Mutating a nanobody against an Imm50 family immunity protein

The target is an Imm50 family immunity protein, or possibly one domain of it: MAWASLLHNSEGISAVYGGDVPDLRDVQVHEVALLRDGPTLKIRLDLPGYPEAPPRKWALQGFNTVQVEFSFGALREVLVEGFSVEVRADISVGEEDGRVKLGVSAEGVRIEAVAETFYLSKISAYTDGPSSAL

The starting binder is a nanobody of 119 residues: QVQLQESGGGLVQAGGSLRLSCAASERIFRIYPPGWYRQAPGKEREFVATIAGNEYRDYADSVKGRFTISRDNAKNTVYLQMNSLKPEDTAVYYCAATRRLGSKSYTYWGQGTQVTVSS

The predicted pose of the binder on its target:
């Protein structure tokens, strides 16, 4: 769980997944936002797996999908090439030279960022139904 | 050298309110998310509240619903609004700014400000 250990507030992920945190491969990306305050890059996405022992409130509601919003703060560099109504991406988060490096790669989409901070802004769950996707 | 300076402490009756401020000598809170800790006599220092960015806030269970953390980035200042104060809130309150990256952690501490809540 290399990416989760880089979070400023990693307990938000470990409380949901324990030690079984999913990789960020082939994830649905819903939103990428650049904010002048920070400056900050925010990315909202669905995690590729639902936890085996979800929080009780989520289990009682029958949710099947975890959504997260990550923030990359005090941006040093940012590149955004492309974006689309459908973005299924491989995401890498690593440490380089004492900073956080974000990479997002999908068909026709490339996002790269270097930031001083990396934190979980939101975590929630919802129900995504395969029969309603058509 | 980065210095954090708390202000706004004092004596207040139970049920009252206080607002603490922490000003940083440099613009560090974008890199070092700020927070508040407190230490009552004879006890260990405990977490009270933190804010990352402008939207992620976390609180100790003992203060949820009564305390609100906020920040003003233009002034390099973080605030703690303390409402419905109880004698159990009596402590020295410390401002802190912490950066974590993997296994490394760096923290700046203020000198503290006394809050005393009388019954």
């Amino acid at each position: 769980m290399a990416w989760a250990s880089l979070l400023h507030n990693s307990e938000g992920i470990s409380a949901v997944y324990g030690g079984d945190v999913p990789d960020l491969r082939d994830v649905q990306v819903h939103e990428v936002a650049l904010l002048r305050d920070g400056p900050t890059l925010k990315i909202r996405l669905d995690l590729p797996g639902y936890p085996e022992a979800p929080p009780r409130k989520w289990a009682l509601q029958g949710f099947n999908t975890v959504q997260v919003e990550f923030s990359f703060g005090a941006l040093r560099e940012v590149l955004v090439e492309g974006f689309s109504v459908e973005v299924r991406a491989d995401i890498s988060v690593g440490e380089e030279d004492g900073r956080v490096k974000l990479g997002v790669s999908a068909e026709g989409v490339r996002i790269e960022a270097v930031a001083e901070t990396f934190y979980l802004s939101k975590i929630s769950a919802y129900t995504d139904g395969p029969s309603s996707a058509l | 050298q980065v210095q954090l300076q708390e202000s706004g402490g004092g004596l207040v009756q139970a049920g009252g309110s206080l607002r603490l401020s922490c000003a940083a000598s440099e613009r560090i809170f974008r890199i070092y998310p700020p927070g508040w800790y407190r230490q009552a006599p004879g006890k260990e220092r405990e977490f009270v509240a933190t804010i990352a960015g402008n939207e992620y806030r976390d609180y100790a269970d003992s203060v949820k619903g009564r305390f609100t953390i906020s920040r003003d980035n233009a002034k390099n200042t973080v605030y703690l609004q303390m409402n419905s104060l109880k004698p159990e809130d009596t402590a020295v309150y410390y401002c802190a700014a912490t950066r974590r990256l993997g296994s490394k952690s760096y923290t700046y501490w203020g000198q503290g400000t006394q809050v005393t809540v009388s019954s």

The site includes the target's helix residue L6, loop residues H8, N9, D37, G38 and G98, and strand residues such as K42, E95, E116 and Y119. Numbering runs sequentially along each chain and follows no antibody scheme. Residues belong to the binder unless marked as the target's.

All structures and binding outcomes here come from computational prediction, and none is measured. Each step mutates the template, meaning the best design so far, and is compared with it.

What does L101W+G102E do in CDR3? L101 rests against target L6, E95, G98 and R99, while G102 grazes target S5 and L6. The variant is expected to be a much weaker binder, so the starting design remains the template. No reliable bound arrangement emerges. Tryptophan may be too bulky, or glutamate may be unwelcome near the acidic target E95.

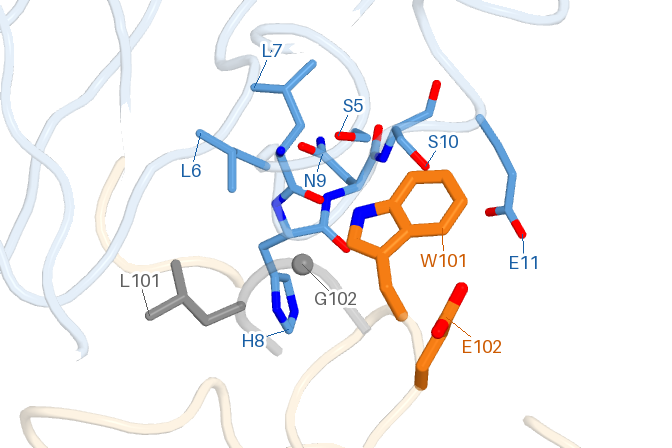
L101W+G102E is laid onto the template's pose near target S5, L6 and H8, with old side chains gray, new ones orange and target residues blue. These views use one predicted model apiece and draw its polar contacts as dashes; only those that persist from model to model count as bonds in the text.

How does CDR2 respond to G53L+E55R? G53 lightly brushes target Y119, and E55 forms a salt bridge with target K42 while lying near target E69. A much weaker binder is expected, and the pair is dropped. Its placement on the target is uncertain. Arginine would face the positive target K42, and leucine may crowd a spot that suits glycine.

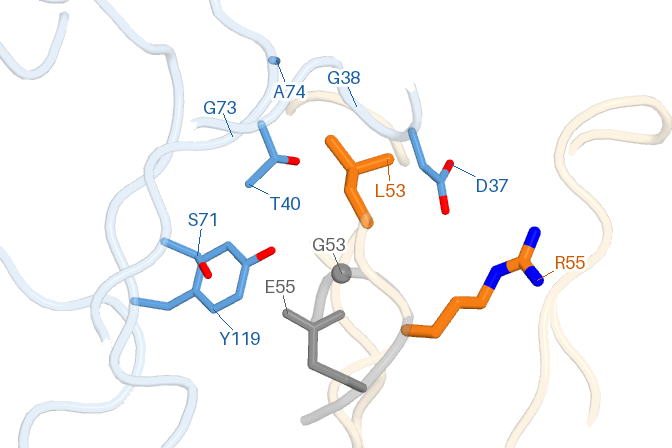
G53L+E55R is shown with target D37, G38, S71 and Y119.

What follows from E55D+T98S? E55 pairs with target K42, and T98 in CDR3 has only marginal contact with target H8. This design is also expected to be a much weaker binder and is set aside. There is no dependable pose to explain why two conservative mutations cost so much, or which matters more.

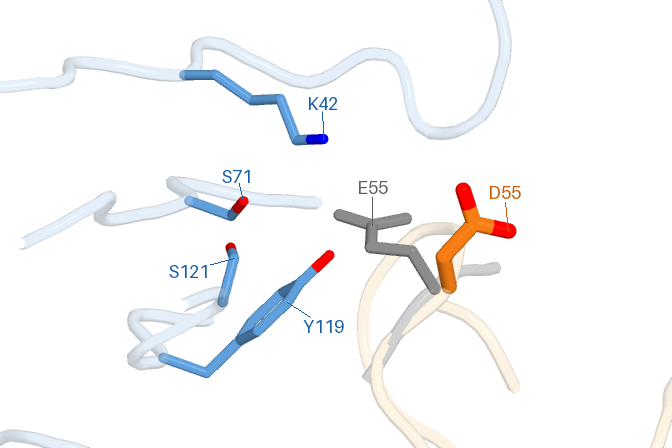
E55D is laid onto the template's pose beside target K42, S71, Y119 and S121.

What happens with R30D+R100K? R30 in CDR1 lies against target G38, and R100 in CDR3 just reaches target H8. The result is expected to be a stronger binder and becomes the template. D30 keeps the contact with target G38, K100 hydrogen-bonds to the backbone of target H8, and Y56 gains packing against target Y119. Lysine may fit that backbone better than arginine does, though neither mutation is tested alone.

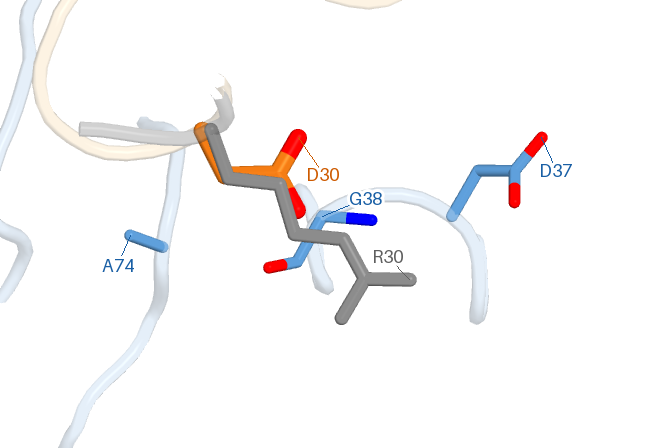
R30D is shown with target D37, G38 and A74.

How does P33L+Y56K fare? In the template, P33 in CDR1 sits against target H8 and T117, and Y56 in CDR2 against target N9 and Y119. The variant is expected to be a much weaker binder and is discarded. Neither new residue holds a steady contact, and the nanobody shifts. K104 gains a salt bridge to target E95, but contacts with target D37, G38 and Y119 are lost. One or both of the original rings probably help seat the binder.

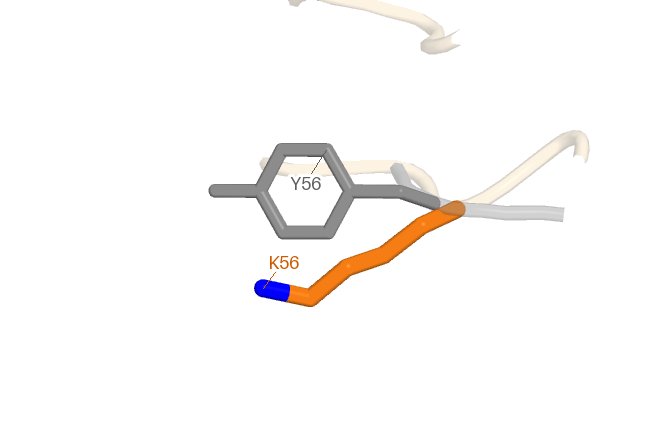
Y56K is shown with the template laid onto the new pose and no target residue near enough to draw.

What is the effect of R99M+G102F? The binder's R99 forms a salt bridge with target E116 and hydrogen-bonds to the backbones of target G98 and E116, while G102 skims target S5 and L6. The prediction is for a much weaker binder, so the template stays. No convincing complex forms. Methionine cannot reproduce arginine's charge or hydrogen bonds, a plausible cause, although the bulk of phenylalanine may contribute.

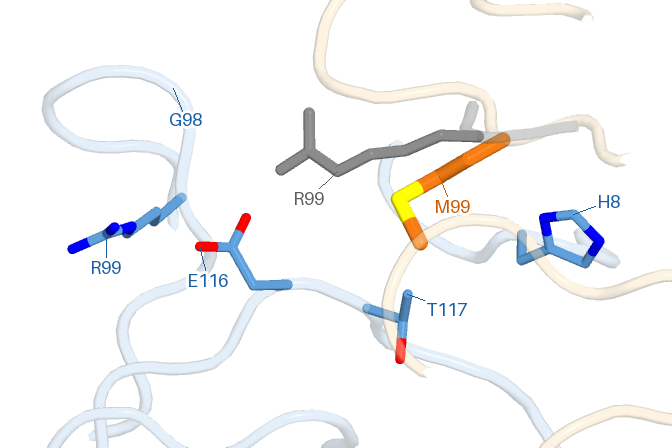
R99M is laid onto the template's pose among target H8, G98, R99, E116 and T117.

What does A52I do on its own? A52 in CDR2 touches target Y119. This variant is expected to be a stronger binder and takes over as the template. I52 reaches target H8 and N9 as well as Y119, suggesting that the larger branched side chain fills space that alanine leaves empty. That apparently outweighs P33 losing target T117, Y56 losing target Y119, and D58 approaching the like-charged target E11.

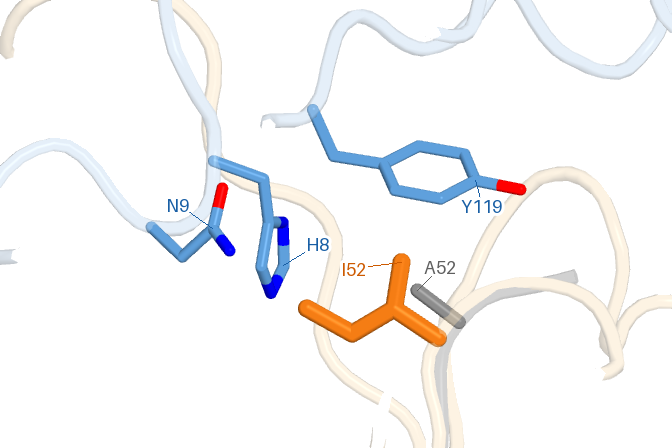
A52I is shown with target H8, N9 and Y119.

Where does G53I+R99S lead? G53 is in slight contact with target Y119, and R99 bonds to target G98 and E116. The design is expected to be a much weaker binder and is not kept. It cannot be placed with confidence. Serine is uncharged and probably too short to replace arginine, while isoleucine may crowd position 53.

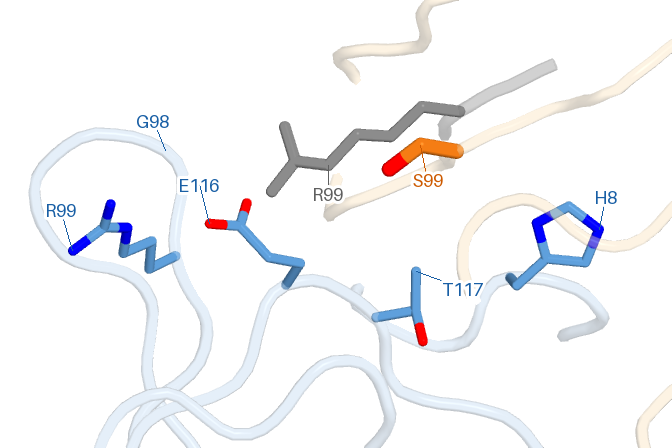
R99S is shown with target H8, G98, R99, E116 and T117.

What comes of P33F? P33 now leans on target H8. A weaker binder is expected, so proline stays. F33 touches target H8, T117 and Y119, yet D30 loses target G38 and Y56 loses target N9. The large ring seems to win local contacts by displacing other parts of the interface.

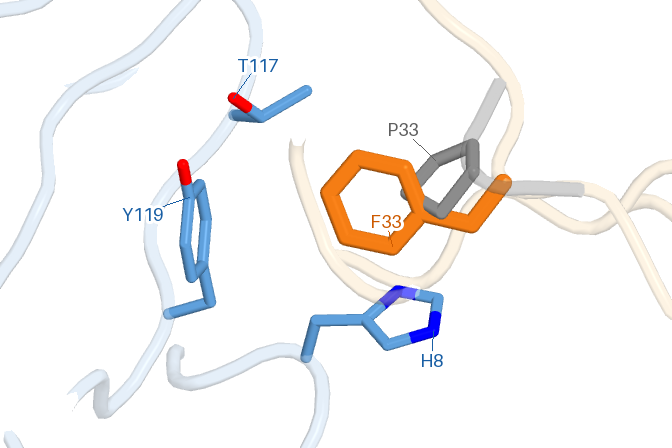
P33F is shown with target H8, T117 and Y119.

How does N54K compare with the template? N54 in CDR2 hydrogen-bonds to target D37. The variant is expected to be about as strong a binder, and the template is unchanged. K54 lies against target D37 and forms a salt bridge with it. One polar interaction replaces another, and the cost of desolvating and ordering a lysine may cancel the added attraction.

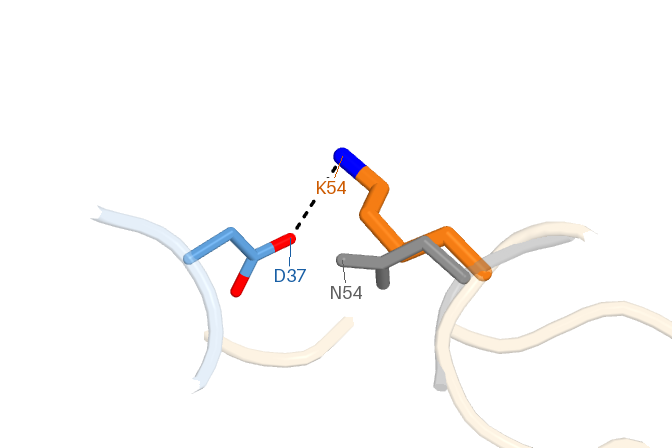
N54K is shown with target D37.

What does D30Y+G102M bring? D30 contacts target G38, and G102 sits at the fringe of target S5 and L6. This design is expected to be a weaker binder and is left behind. Y30 covers target D37 and G38 and hydrogen-bonds to the former, M102 meets target L6, and L101 loses target R99. These contacts, mostly gains, do not readily explain the result.

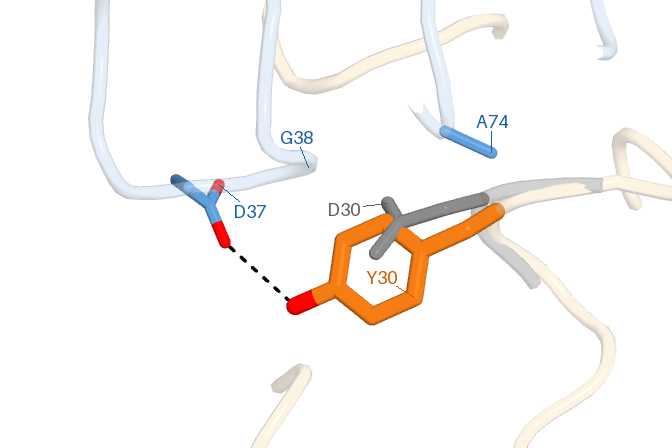
D30Y is shown with target D37, G38 and A74.

What about I31Y+I52H? I31 in CDR1 rests on target E116, and I52 on target H8, N9 and Y119. The expectation is a much weaker binder, so both isoleucines remain. No trustworthy pose is found. Either site may favor a compact aliphatic side chain over a more polar ring, but the pair does not separate them.

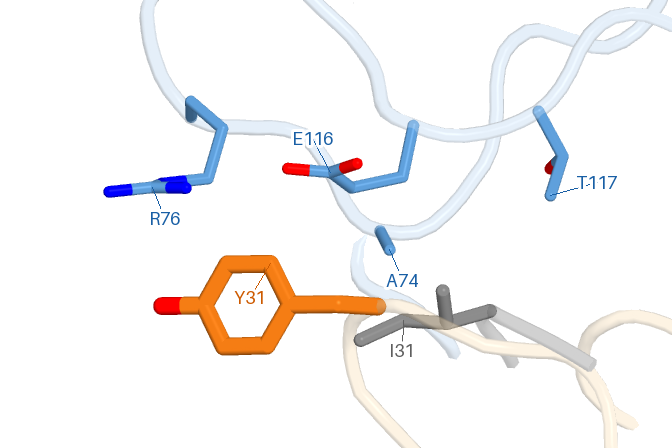
I31Y is shown with target A74, R76, E116 and T117.

How does L101H perform? L101 nestles among target L6, E95, G98 and R99. The variant is expected to be a weaker binder and is not adopted. H101 hydrogen-bonds to target E95 and the backbone of target G98, but gives up target L6 and R99. The binder's R99 also loses its bond to the backbone of target E116. The new polar contacts apparently do not repay these losses.

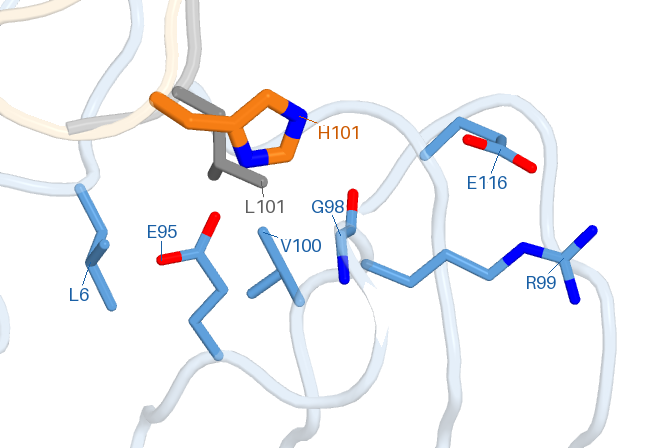
L101H is shown with target L6, E95, G98, R99, V100 and E116.

And what does L101Q do in the same spot, where leucine meets target L6, E95, G98 and R99? Again a weaker binder is expected, and leucine is retained. Q101 packs only against target G98. K100 and G102 pick up hydrogen bonds, but D30 leaves target G38 and the binder's R99 loses its bond to the backbone of target E116. Both single mutations suggest that this spot prefers nonpolar packing.

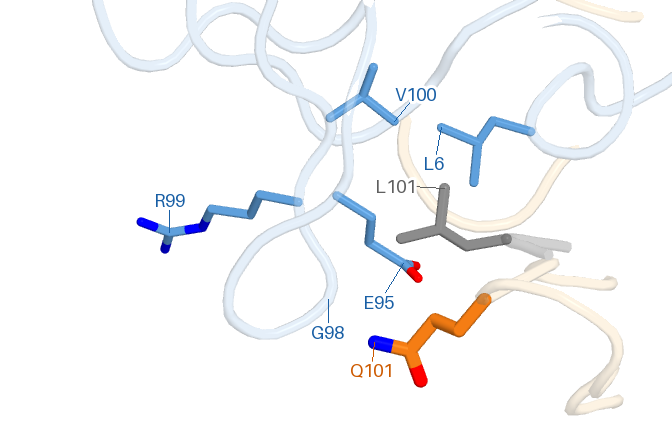
L101Q is shown with target L6, E95, G98, R99 and V100.

What results from G53K+L101M? G53 only brushes target Y119, while L101 occupies the patch around target L6 and G98. This variant is expected to be a much weaker binder, and the template holds. K53 lies against target Y119 and bonds to target D37 through both charge and backbone, while N54 loses target D37 and D30 loses target G38. M101 reaches target V100 but not target L6. Every replacement of G53 so far accompanies a large predicted loss, hinting that the loop needs glycine, though a second mutation is always present.

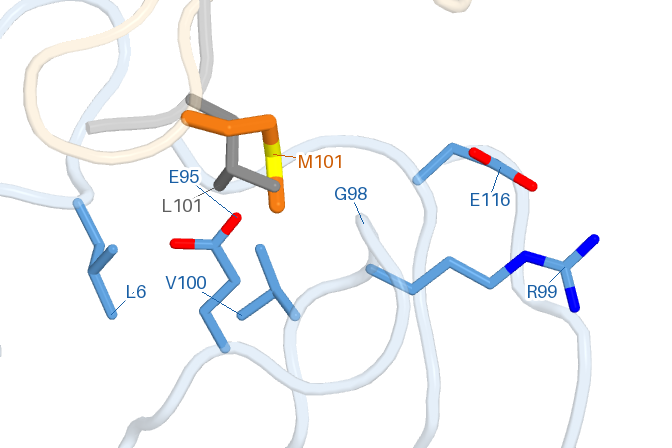
L101M is shown with target L6, E95, G98, R99, V100 and E116.

How does E55D+Y56F turn out? E55 bridges to target K42, touches target S121 and lies near target E69, while Y56 contacts target N9. The design is expected to be a stronger binder and becomes the template. D55 keeps the salt bridge, still near target E69, and adds packing and a hydrogen bond with target Y119. F56 spreads across target N9, Y119 and S121. A closer fit around target Y119 is the likely gain, though neither mutation can be credited alone. E55D fares very differently beside T98S on the starting design, so its company evidently matters.

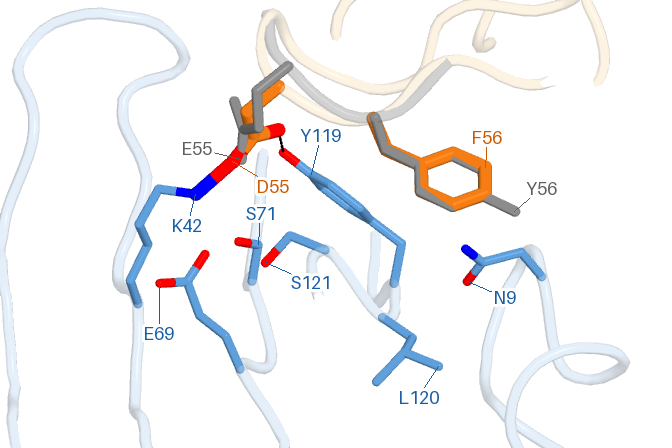
E55D+Y56F is shown with target N9, K42, E69, Y119 and S121.

What does D30P+G102A change? D30 lies against target G38, and G102 grazes target S5 and L6. The variant is expected to be a weaker binder and is passed over. P30 makes only glancing contact with target A74 and T117, as does A102 with target S5, L6 and E95. L101 loses target L6 and R99, and the binder's R99 loses its bond to the backbone of target E116. Either mutation could restrict its loop enough to disturb those contacts.

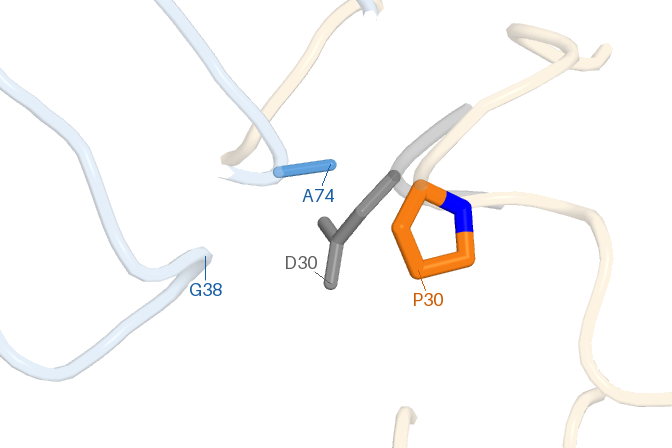
D30P is shown with target G38 and A74.

The best design overall carries R30D+A52I+E55D+Y56F+R100K. It has a confidently predicted interface and is expected to be a much stronger binder than the starting nanobody.

Its sequence is: QVQLQESGGGLVQAGGSLRLSCAASERIFDIYPPGWYRQAPGKEREFVATIIGNDFRDYADSVKGRFTISRDNAKNTVYLQMNSLKPEDTAVYYCAATRKLGSKSYTYWGQGTQVTVSS

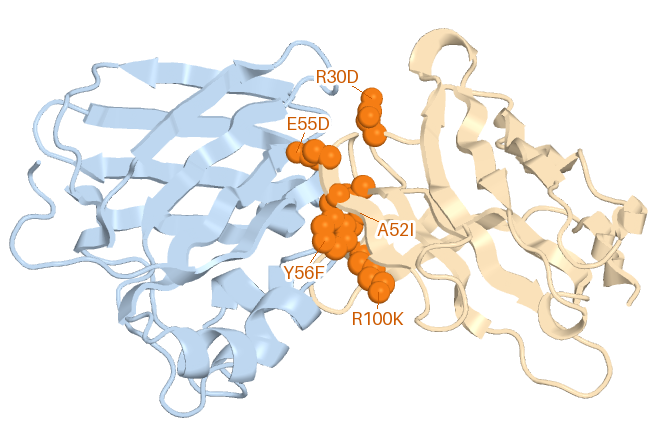
The whole final complex is shown with the target pale blue, the binder pale orange and the side chains that differ from the start as orange spheres.

Against this target, the predictions favor a CDR3 that combines charge with nonpolar packing. Arginine at 99 engages target E116 and the backbone of target G98, while leucine at 101 fills the patch formed by target L6, E95, G98, R99 and V100. In support, T98 and K100 rest against target H8, and K104 pairs with target E95.

In CDR2 they favor isoleucine at 52, the only gain isolated by a single mutation, and phenylalanine at 56, both against target N9 and Y119. Between them, the favored pattern is glycine at 53, a polar partner for target D37 at 54, where asparagine and lysine do about equally well, and an acid at 55 facing target K42. In CDR1, the compact D30, I31 and P33 meet target G38, E116 and H8 respectively.

The predictions argue directly against polar replacements at 101 and phenylalanine at 33. On the less certain evidence of paired mutations, they also discourage removing the arginine at 99, placing a positive charge at 55 or 56, and adding side chains at 53 or 102. A new hydrogen bond or salt bridge is not enough by itself, so each mutation is best judged by what the rest of the interface keeps.